An arginine on one of the target's helices marks this site, offering a positive charge and a long stem for other side chains to lean against. The target is a YciI-like protein from Salegentibacter, and the binder is a nanobody, numbered sequentially along its chain. All structures and binding effects described here are computed predictions, not measurements.

Target sequence: MNYFILKYSLIPTYMEERGKYRDEHLKLAKDYAERGLLVIGGALADPADEAILVFKTESEKEVAEFARKDPYVQNGLIAKTEIRKWNVVIGNCFEG

Starting nanobody: QVQLVETGGGLVQPGGSLRLSCAASGFLSPEAAMGWARQVPGKGLEWVSYIYSDGSTKYQDSVKGRFTISRDNAKSTVYLQMNSLKPEDTAVYYCATLQYDPEKRTVEFSWGQGTQVTVSS

Co-folded model of the target and the binder:
């Protein structure tokens, strides 16, 4: 198991447009969290121009699958994704 | 790079059927999601259906029970069977893919040029 960051760059109108897709997005995120794969996630504030999601998965492939299934990505609310492996050194969330 | 070519559009009466096809050429990863979006006249782009590498499918509520998505991985082709067509299904239909590029570390969205579907008496 490894830690990964999924970073979304949000479109400028994200807060206005997300309502149509938010329930489905949160259902996907909740499913991954209940399976122990999504550790923590949320949008940045002031401005809400990025979202950061932290995953604990075998590989980046599981993170890419989340993004492919995400209605925010499917419907163009995400200008760019980026997936990076994260070498976690300290904190309460990196334990297996 | 992937190139996507849609076929199967046309003019059909309400209640009729059409089958759209989209052939991918170039690189398409086995984990790619494939699907369809549509541009309805006077409205924005909206997703219609996706099929994932594990065979699972997703449909917009307005097309559930009428449209069926499928894929033939050997031909790198996705299909949309559209039954019980209504005038509100009139749109340009675009094939789409979502696939991970490990060099750019991004999930990339690609689409084709579109095919016109017109449902009219």
């Amino acid at each position: 198991m490894n830690y990964f960051i999924l970073k979304y760059s949000l479109i400028p109108t994200y807060m206005e447009e997300r309502g149509k897709y938010r329930d489905e997005h949160l259902k996907l995120a909740k499913d991954y969290a209940e399976r122990g794969l999504l550790v923590i996630g949320g949008a940045l504030a002031d401005p809400a121009d990025e979202a950061i999601l932290v995953f604990k998965t075998e590989s980046e492939k599981e993170v890419a699958e989340f993004a492919r299934k995400d209605p925010y990505v499917q419907n163009g609310l995400i200008a760019k994704t980026e997936i990076r492996k994260w070498n976690v050194v300290i904190g309460n969330c990196f334990e297996g | 790079q992937v190139q996507l070519v849609e076929t199967g559009g046309g003019l059909v009466q309400p209640g009729g059927s059409l089958r759209l096809s989209c052939a991918a050429s170039g690189f398409l990863s086995p984990e790619a999601a494939m699907g369809w979006a549509r541009q309805v006249p006077g409205k924005g782009l909206e997703w219609v259906s996706y099929i994932y590498s594990d065979g699972s499918t997703k449909y917009q509520d307005s097309v559930k029970g009428r449209f069926t998505i499928s894929r033939d991985n050997a031909k790198s082709t996705v299909y949309l069977q559209m039954n019980s067509l209504k005038p509100e299904d009139t749109a340009v239909y675009y094939c789409a893919t979502l696939q991970y590029d490990p060099e750019k570390r991004t999930v990339e969205f690609s689409w084709g040029q579109g095919t016109q579907v017109t449902v009219s008496s």

That arginine is Arg68. In the starting model, the binder's CDR1 and CDR3 meet it, CDR2 reaches target Lys69 and Gln74, and CDR3 also runs along the target strand bearing Thr81 and Ile83. Each step makes its substitutions in the running best binder.

Basically, Phe109Lys pushes predicted binding upward. This CDR3 phenylalanine only grazes target Gln74, whereas lysine lies against it and hydrogen-bonds to its backbone. A flexible donor seems to suit this polar spot better than a ring. The substitution is kept.

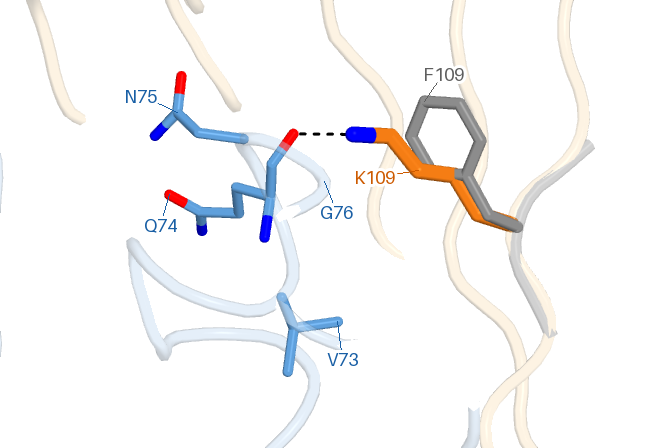
Phe109Lys beside target Val73, Gln74 and Asn75, with the old side chain gray, the new one orange and target residues blue. Each close-up shows one of several predicted models, with close polar atoms joined by dashes; only those that persist from model to model count as bonds in the text.

Carrying Tyr52Asn + Val107Thr, the binder is predicted to interact far more weakly than the running best. Tyr52 in CDR2 rests on target Lys69 and hydrogen-bonds to Gln74, while Val107 in CDR3 covers target Ala64 and Ala67. The variant cannot be placed reliably, so either the lost ring or the added hydroxyl could be responsible.

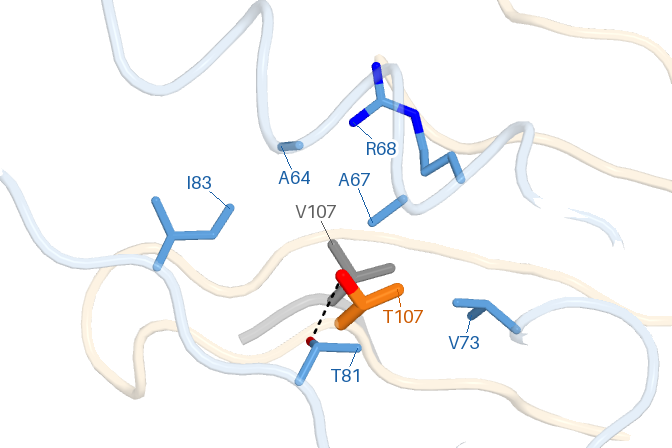
Val107Thr near target Ala64, Ala67 and Thr81.

Consider Tyr100Ile. Relative to the running best, predicted affinity is sharply lowered. This CDR3 tyrosine spans target Glu60, Ala64 and Ile83, bridging helix and strand. Isoleucine yields no trustworthy complex, suggesting that hydrophobicity without the ring's reach is insufficient.

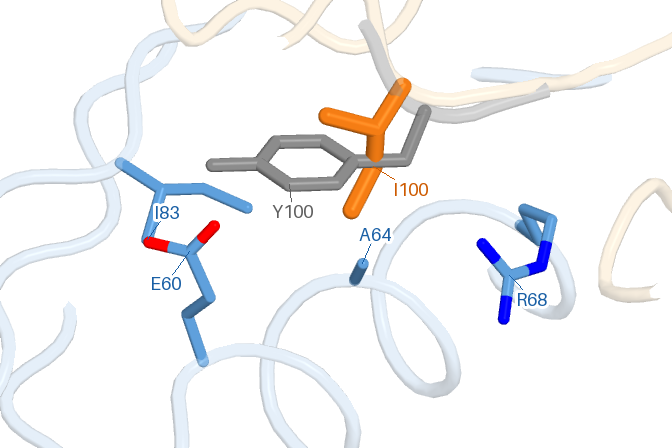
Tyr100Ile with target Glu60, Ala64 and Ile83.

When Thr106Ser is introduced, the modelled complex is tighter, and the substitution is kept. Thr106 in CDR3 hydrogen-bonds to target Thr81, including its backbone, while serine hardly reaches it. The contacts do not explain the gain.

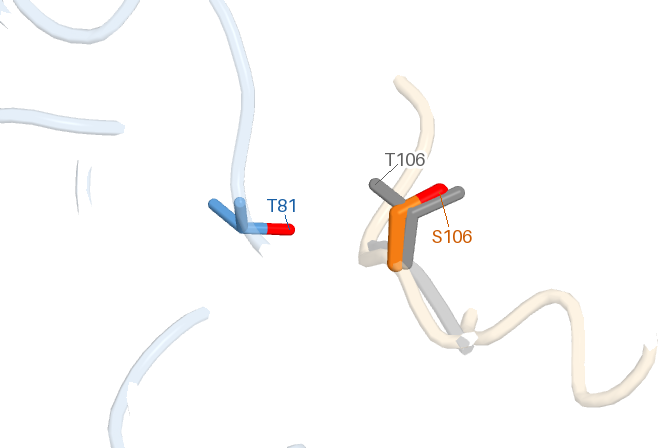
Thr106Ser next to target Thr81.

Variant Leu98His + Val107Glu has greatly decreased predicted affinity. In CDR3, Leu98 lies against target Arg68 and Gln74, and Val107 against Ala64 and Ala67. No dependable binding arrangement emerges. Burying polar or charged groups at these nonpolar contacts is probably costly, though the two effects cannot be separated.

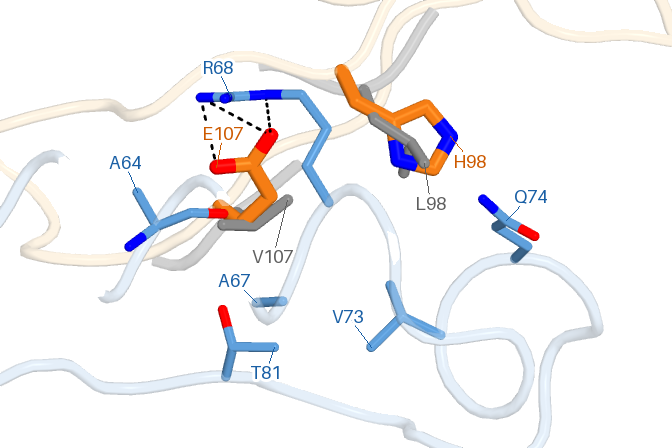
Leu98His + Val107Glu among target Ala64, Ala67, Arg68 and Gln74.

Under Ala32Tyr + Lys58Ile, the interface is expected to weaken. Position 32 in CDR1 only brushes target Arg68 with either side chain. In CDR2, isoleucine gives up the lysine's salt bridge to target Glu24 and hydrogen bond to Gln74, and binder Asp54 loses its bridge to target Lys69. New backbone hydrogen bonds elsewhere apparently fail to compensate. Lys58Ile is the likelier cause, but is not tested alone.

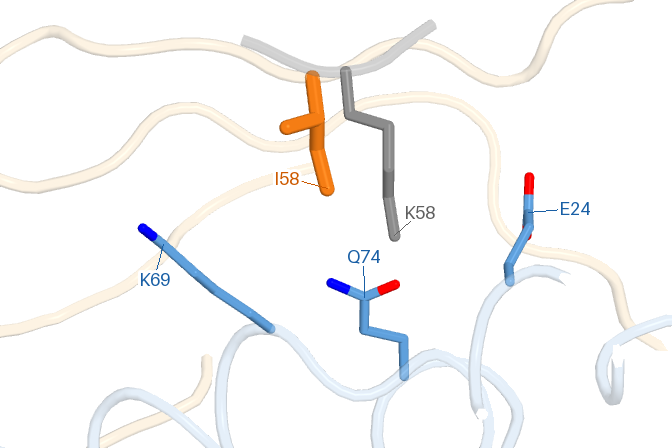
Lys58Ile with target Glu24, Lys69 and Gln74.

Basically, Ser53Gly + Pro102Tyr moves computed binding upward, and both are carried forward. Position 53 in CDR2 has no lasting target contact before or after. In CDR3, tyrosine settles against target Glu60, which proline does not engage. That added surface may help, although altered loop flexibility from either substitution could too.

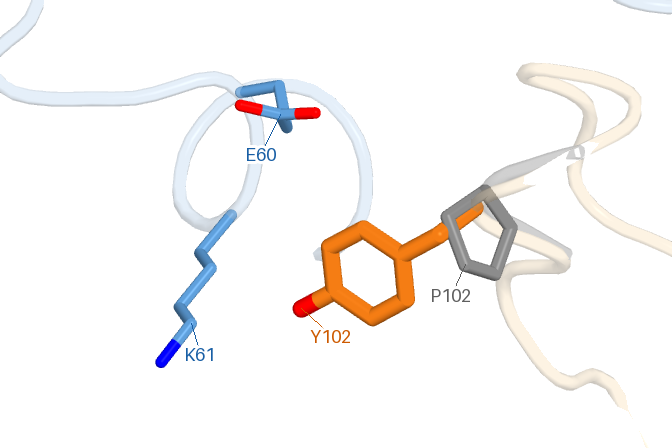
Pro102Tyr near target Glu60 and Lys61.

Carrying Tyr100Asn, the binder forms a far weaker predicted interaction than the running best. The ring's contacts with target Glu60, Ala64 and Ile83 give way to an uncertain placement. A short amide presumably cannot cover the same largely nonpolar patch.

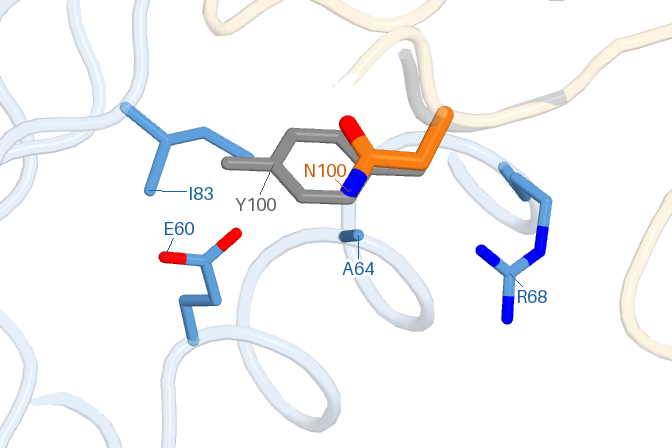
Tyr100Asn facing target Glu60, Ala64 and Ile83.

Consider Tyr50Leu + Ser56Glu, both in CDR2. Predicted affinity is raised, and the pair joins the running best. Leucine preserves the tyrosine's contact with target Gln74. Glutamate forms a salt bridge with target Lys69, which serine scarcely reaches. Charge pairing is a plausible explanation, but neighbouring contacts also shift and neither substitution is isolated.

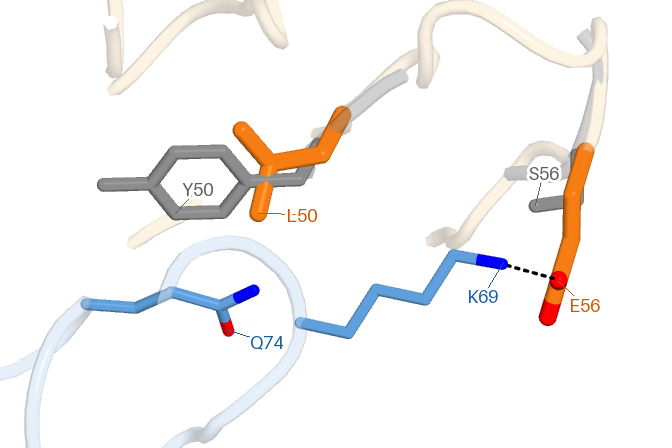
Tyr50Leu + Ser56Glu beside target Lys69 and Gln74.

When Tyr52His is introduced, the predicted complex is about as tight as before. Histidine still rests on target Lys69 but lacks the hydrogen bond to Gln74, suggesting that this bond is dispensable when a ring remains. The running best keeps tyrosine.

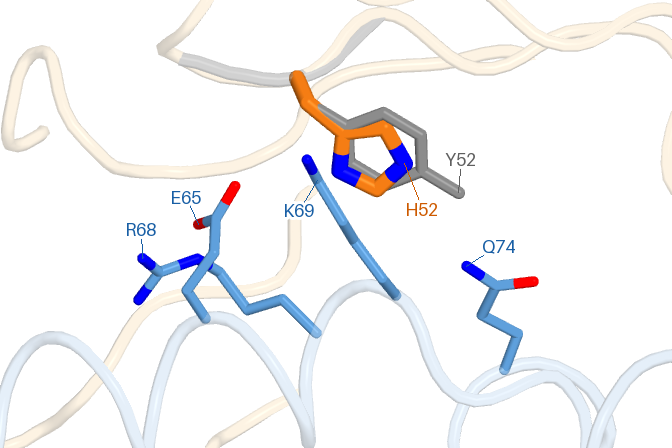
Tyr52His with target Lys69 and Gln74.

Variant Tyr100Ser shows a steep decrease in predicted affinity. By now the tyrosine hydrogen-bonds to target Glu60 as well as covering Ala64 and Ile83. Serine gives no credible complex, probably because a hydroxyl without the ring neither reaches as far nor fills the space.

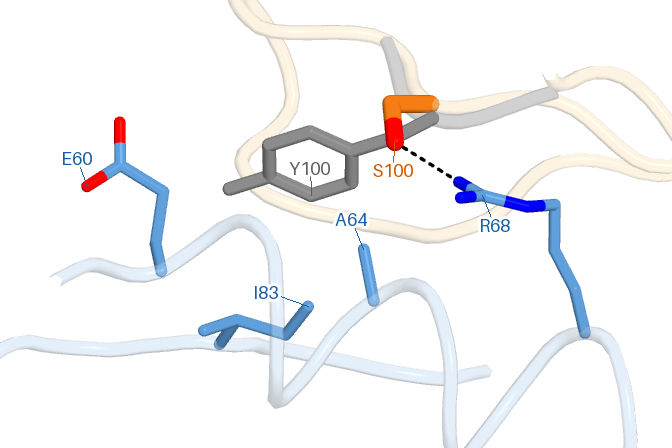
Tyr100Ser near target Glu60, Ala64 and Ile83.

Under Asp54Arg, the modelled interface becomes neither appreciably stronger nor weaker. This CDR2 aspartate pairs with target Lys69 but also sits near the like-charged Glu65. Arginine makes no persistent contact, so losing the attraction and the repulsion together may even out. Aspartate stays.

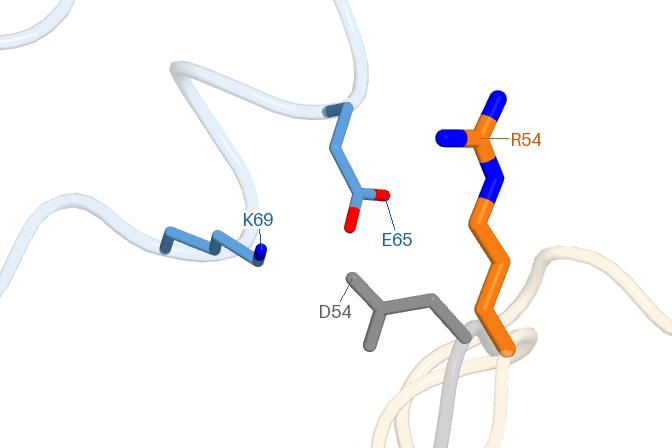
Asp54Arg between target Glu65 and Lys69.

Basically, Val107Leu pushes predicted binding far downward. Leucine retains the backbone hydrogen bond to target Thr81 and contact with Ala67 and Arg68, but leaves Ala64. Binder Leu98 also loses its hold on target Arg68 and Gln74. The space appears to fit valine closely, so a longer side chain disturbs its neighbours.

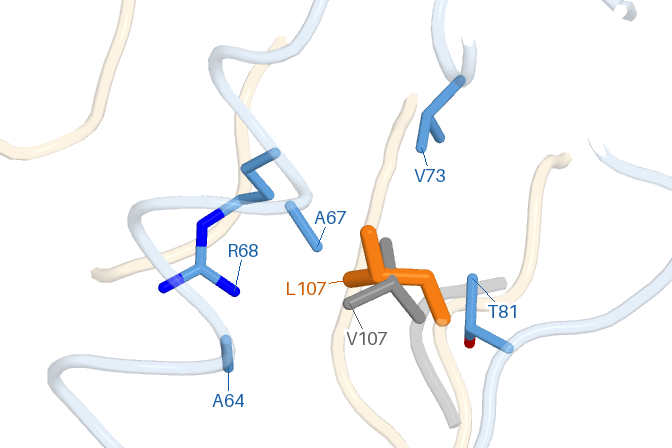
Val107Leu against target Ala64, Ala67 and Arg68.

Carrying Leu98Ala, the binder is expected to interact much more weakly than the running best. Leucine meets target Arg68 and Gln74, whereas alanine just skims Arg68. The binder's framework Trp47 and CDR2 Lys58 also let go of Gln74, implying that the leucine's bulk supports the surrounding interface.

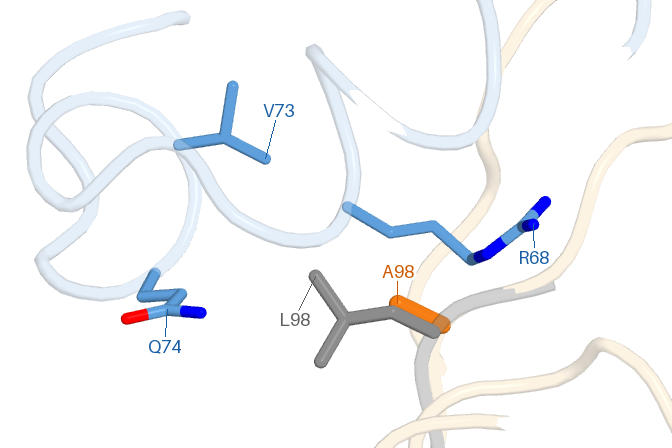
Leu98Ala with target Arg68, Val73 and Gln74.

Consider Arg105Gly + Ser106Thr, both in CDR3. Predicted affinity is lowered. Glycine keeps the backbone hydrogen bond with target Ile83 but loses side-chain contact with Arg84. Threonine touches target Thr81 again, while binder Val107 slips off target Ala64 and Arg68. Since the pair reverses an earlier favorable substitution, glycine cannot take the blame alone.

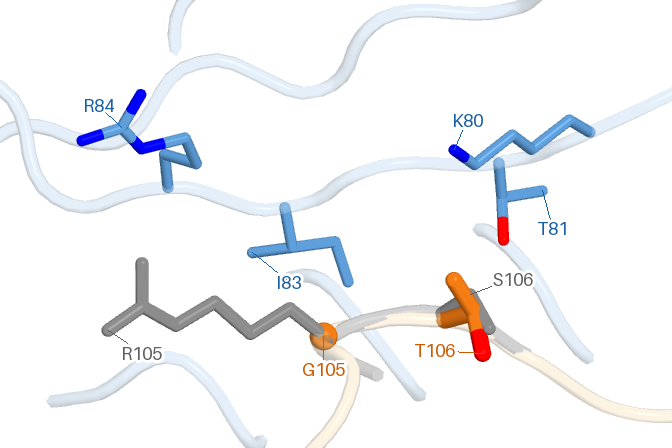
Arg105Gly + Ser106Thr along target Thr81, Ile83 and Arg84.

When Tyr102Ser + Val107Leu is introduced, the computed complex is far weaker. Serine all but loses the tyrosine's contact with target Glu60. Leucine again misses target Ala64, and the binder loses Leu98's contact and Lys109's hydrogen bond with target Gln74. Val107Leu alone already causes a large drop, leaving the serine's effect unclear.

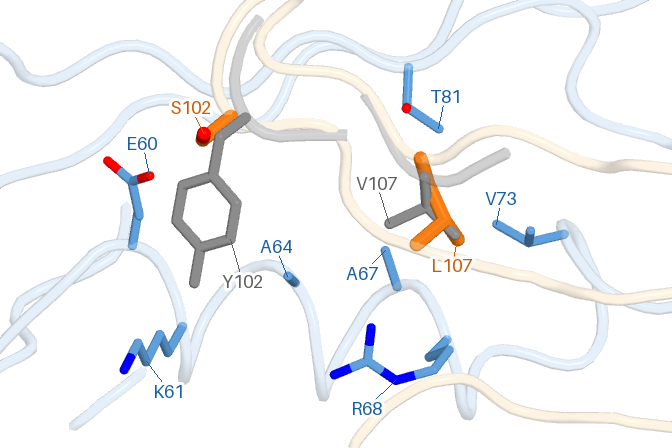
Tyr102Ser + Val107Leu near target Glu60, Ala64, Ala67 and Arg68.

Variant Arg105Lys roughly matches the running best in predicted affinity. Lysine preserves both the backbone hydrogen bond with target Ile83 and the contact along Arg84, so a long side chain seems to serve without arginine's particular tip. The substitution is not adopted.

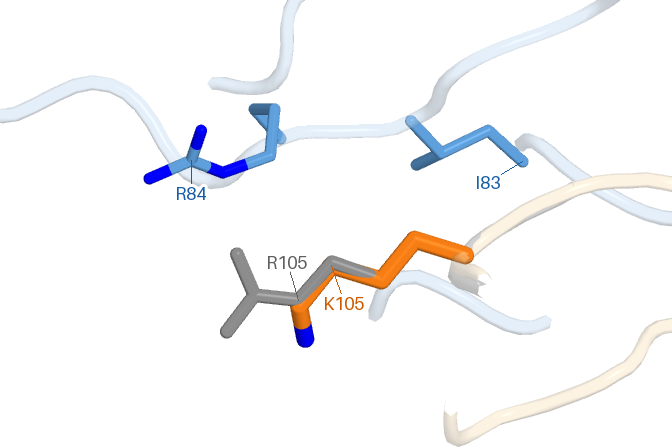
Arg105Lys beside target Ile83 and Arg84.

The best design overall carries Tyr50Leu + Ser53Gly + Ser56Glu + Pro102Tyr + Thr106Ser + Phe109Lys. It is predicted to bind far better than the starting nanobody, with a confidently modelled interface.

Final sequence: QVQLVETGGGLVQPGGSLRLSCAASGFLSPEAAMGWARQVPGKGLEWVSLIYGDGETKYQDSVKGRFTISRDNAKSTVYLQMNSLKPEDTAVYYCATLQYDYEKRSVEKSWGQGTQVTVSS

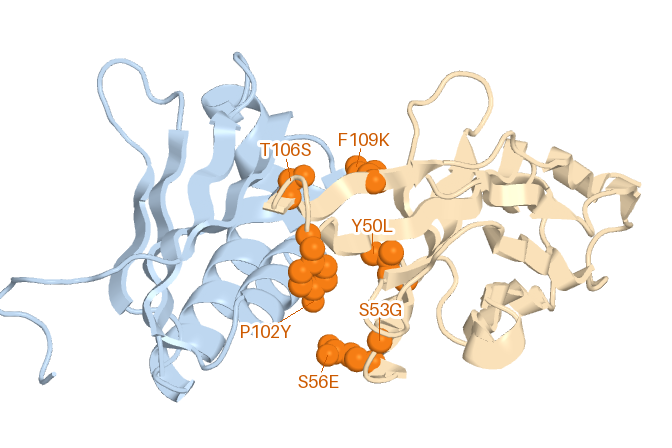
The whole final complex, with the target pale blue, the binder pale orange and side chains that differ from the start shown as orange spheres.

Against this target, the predictions favor a closely fitted CDR3 core. Binder position 100 wants tyrosine across target Glu60, Ala64 and Ile83, position 107 wants a compact valine over Ala64 and Ala67, and position 98 wants leucine's bulk against Arg68 and Gln74. Backbone hydrogen bonds from binder positions 105 and 107 secure the loop to the target strand, with arginine or lysine acceptable at 105 and serine preferred to threonine at 106.

Around that core, the predictions favor lysine at binder position 109 for the backbone of target Val73 and Gln74, and a ring at 52 against target Lys69. With less certainty, they support binder Glu56 for target Lys69, Lys58 for Glu24 and Tyr102 for Glu60. The changes to avoid are replacing Tyr100 with a smaller side chain, shrinking Leu98, lengthening Val107 and, probably, putting polar groups at 98 or 107.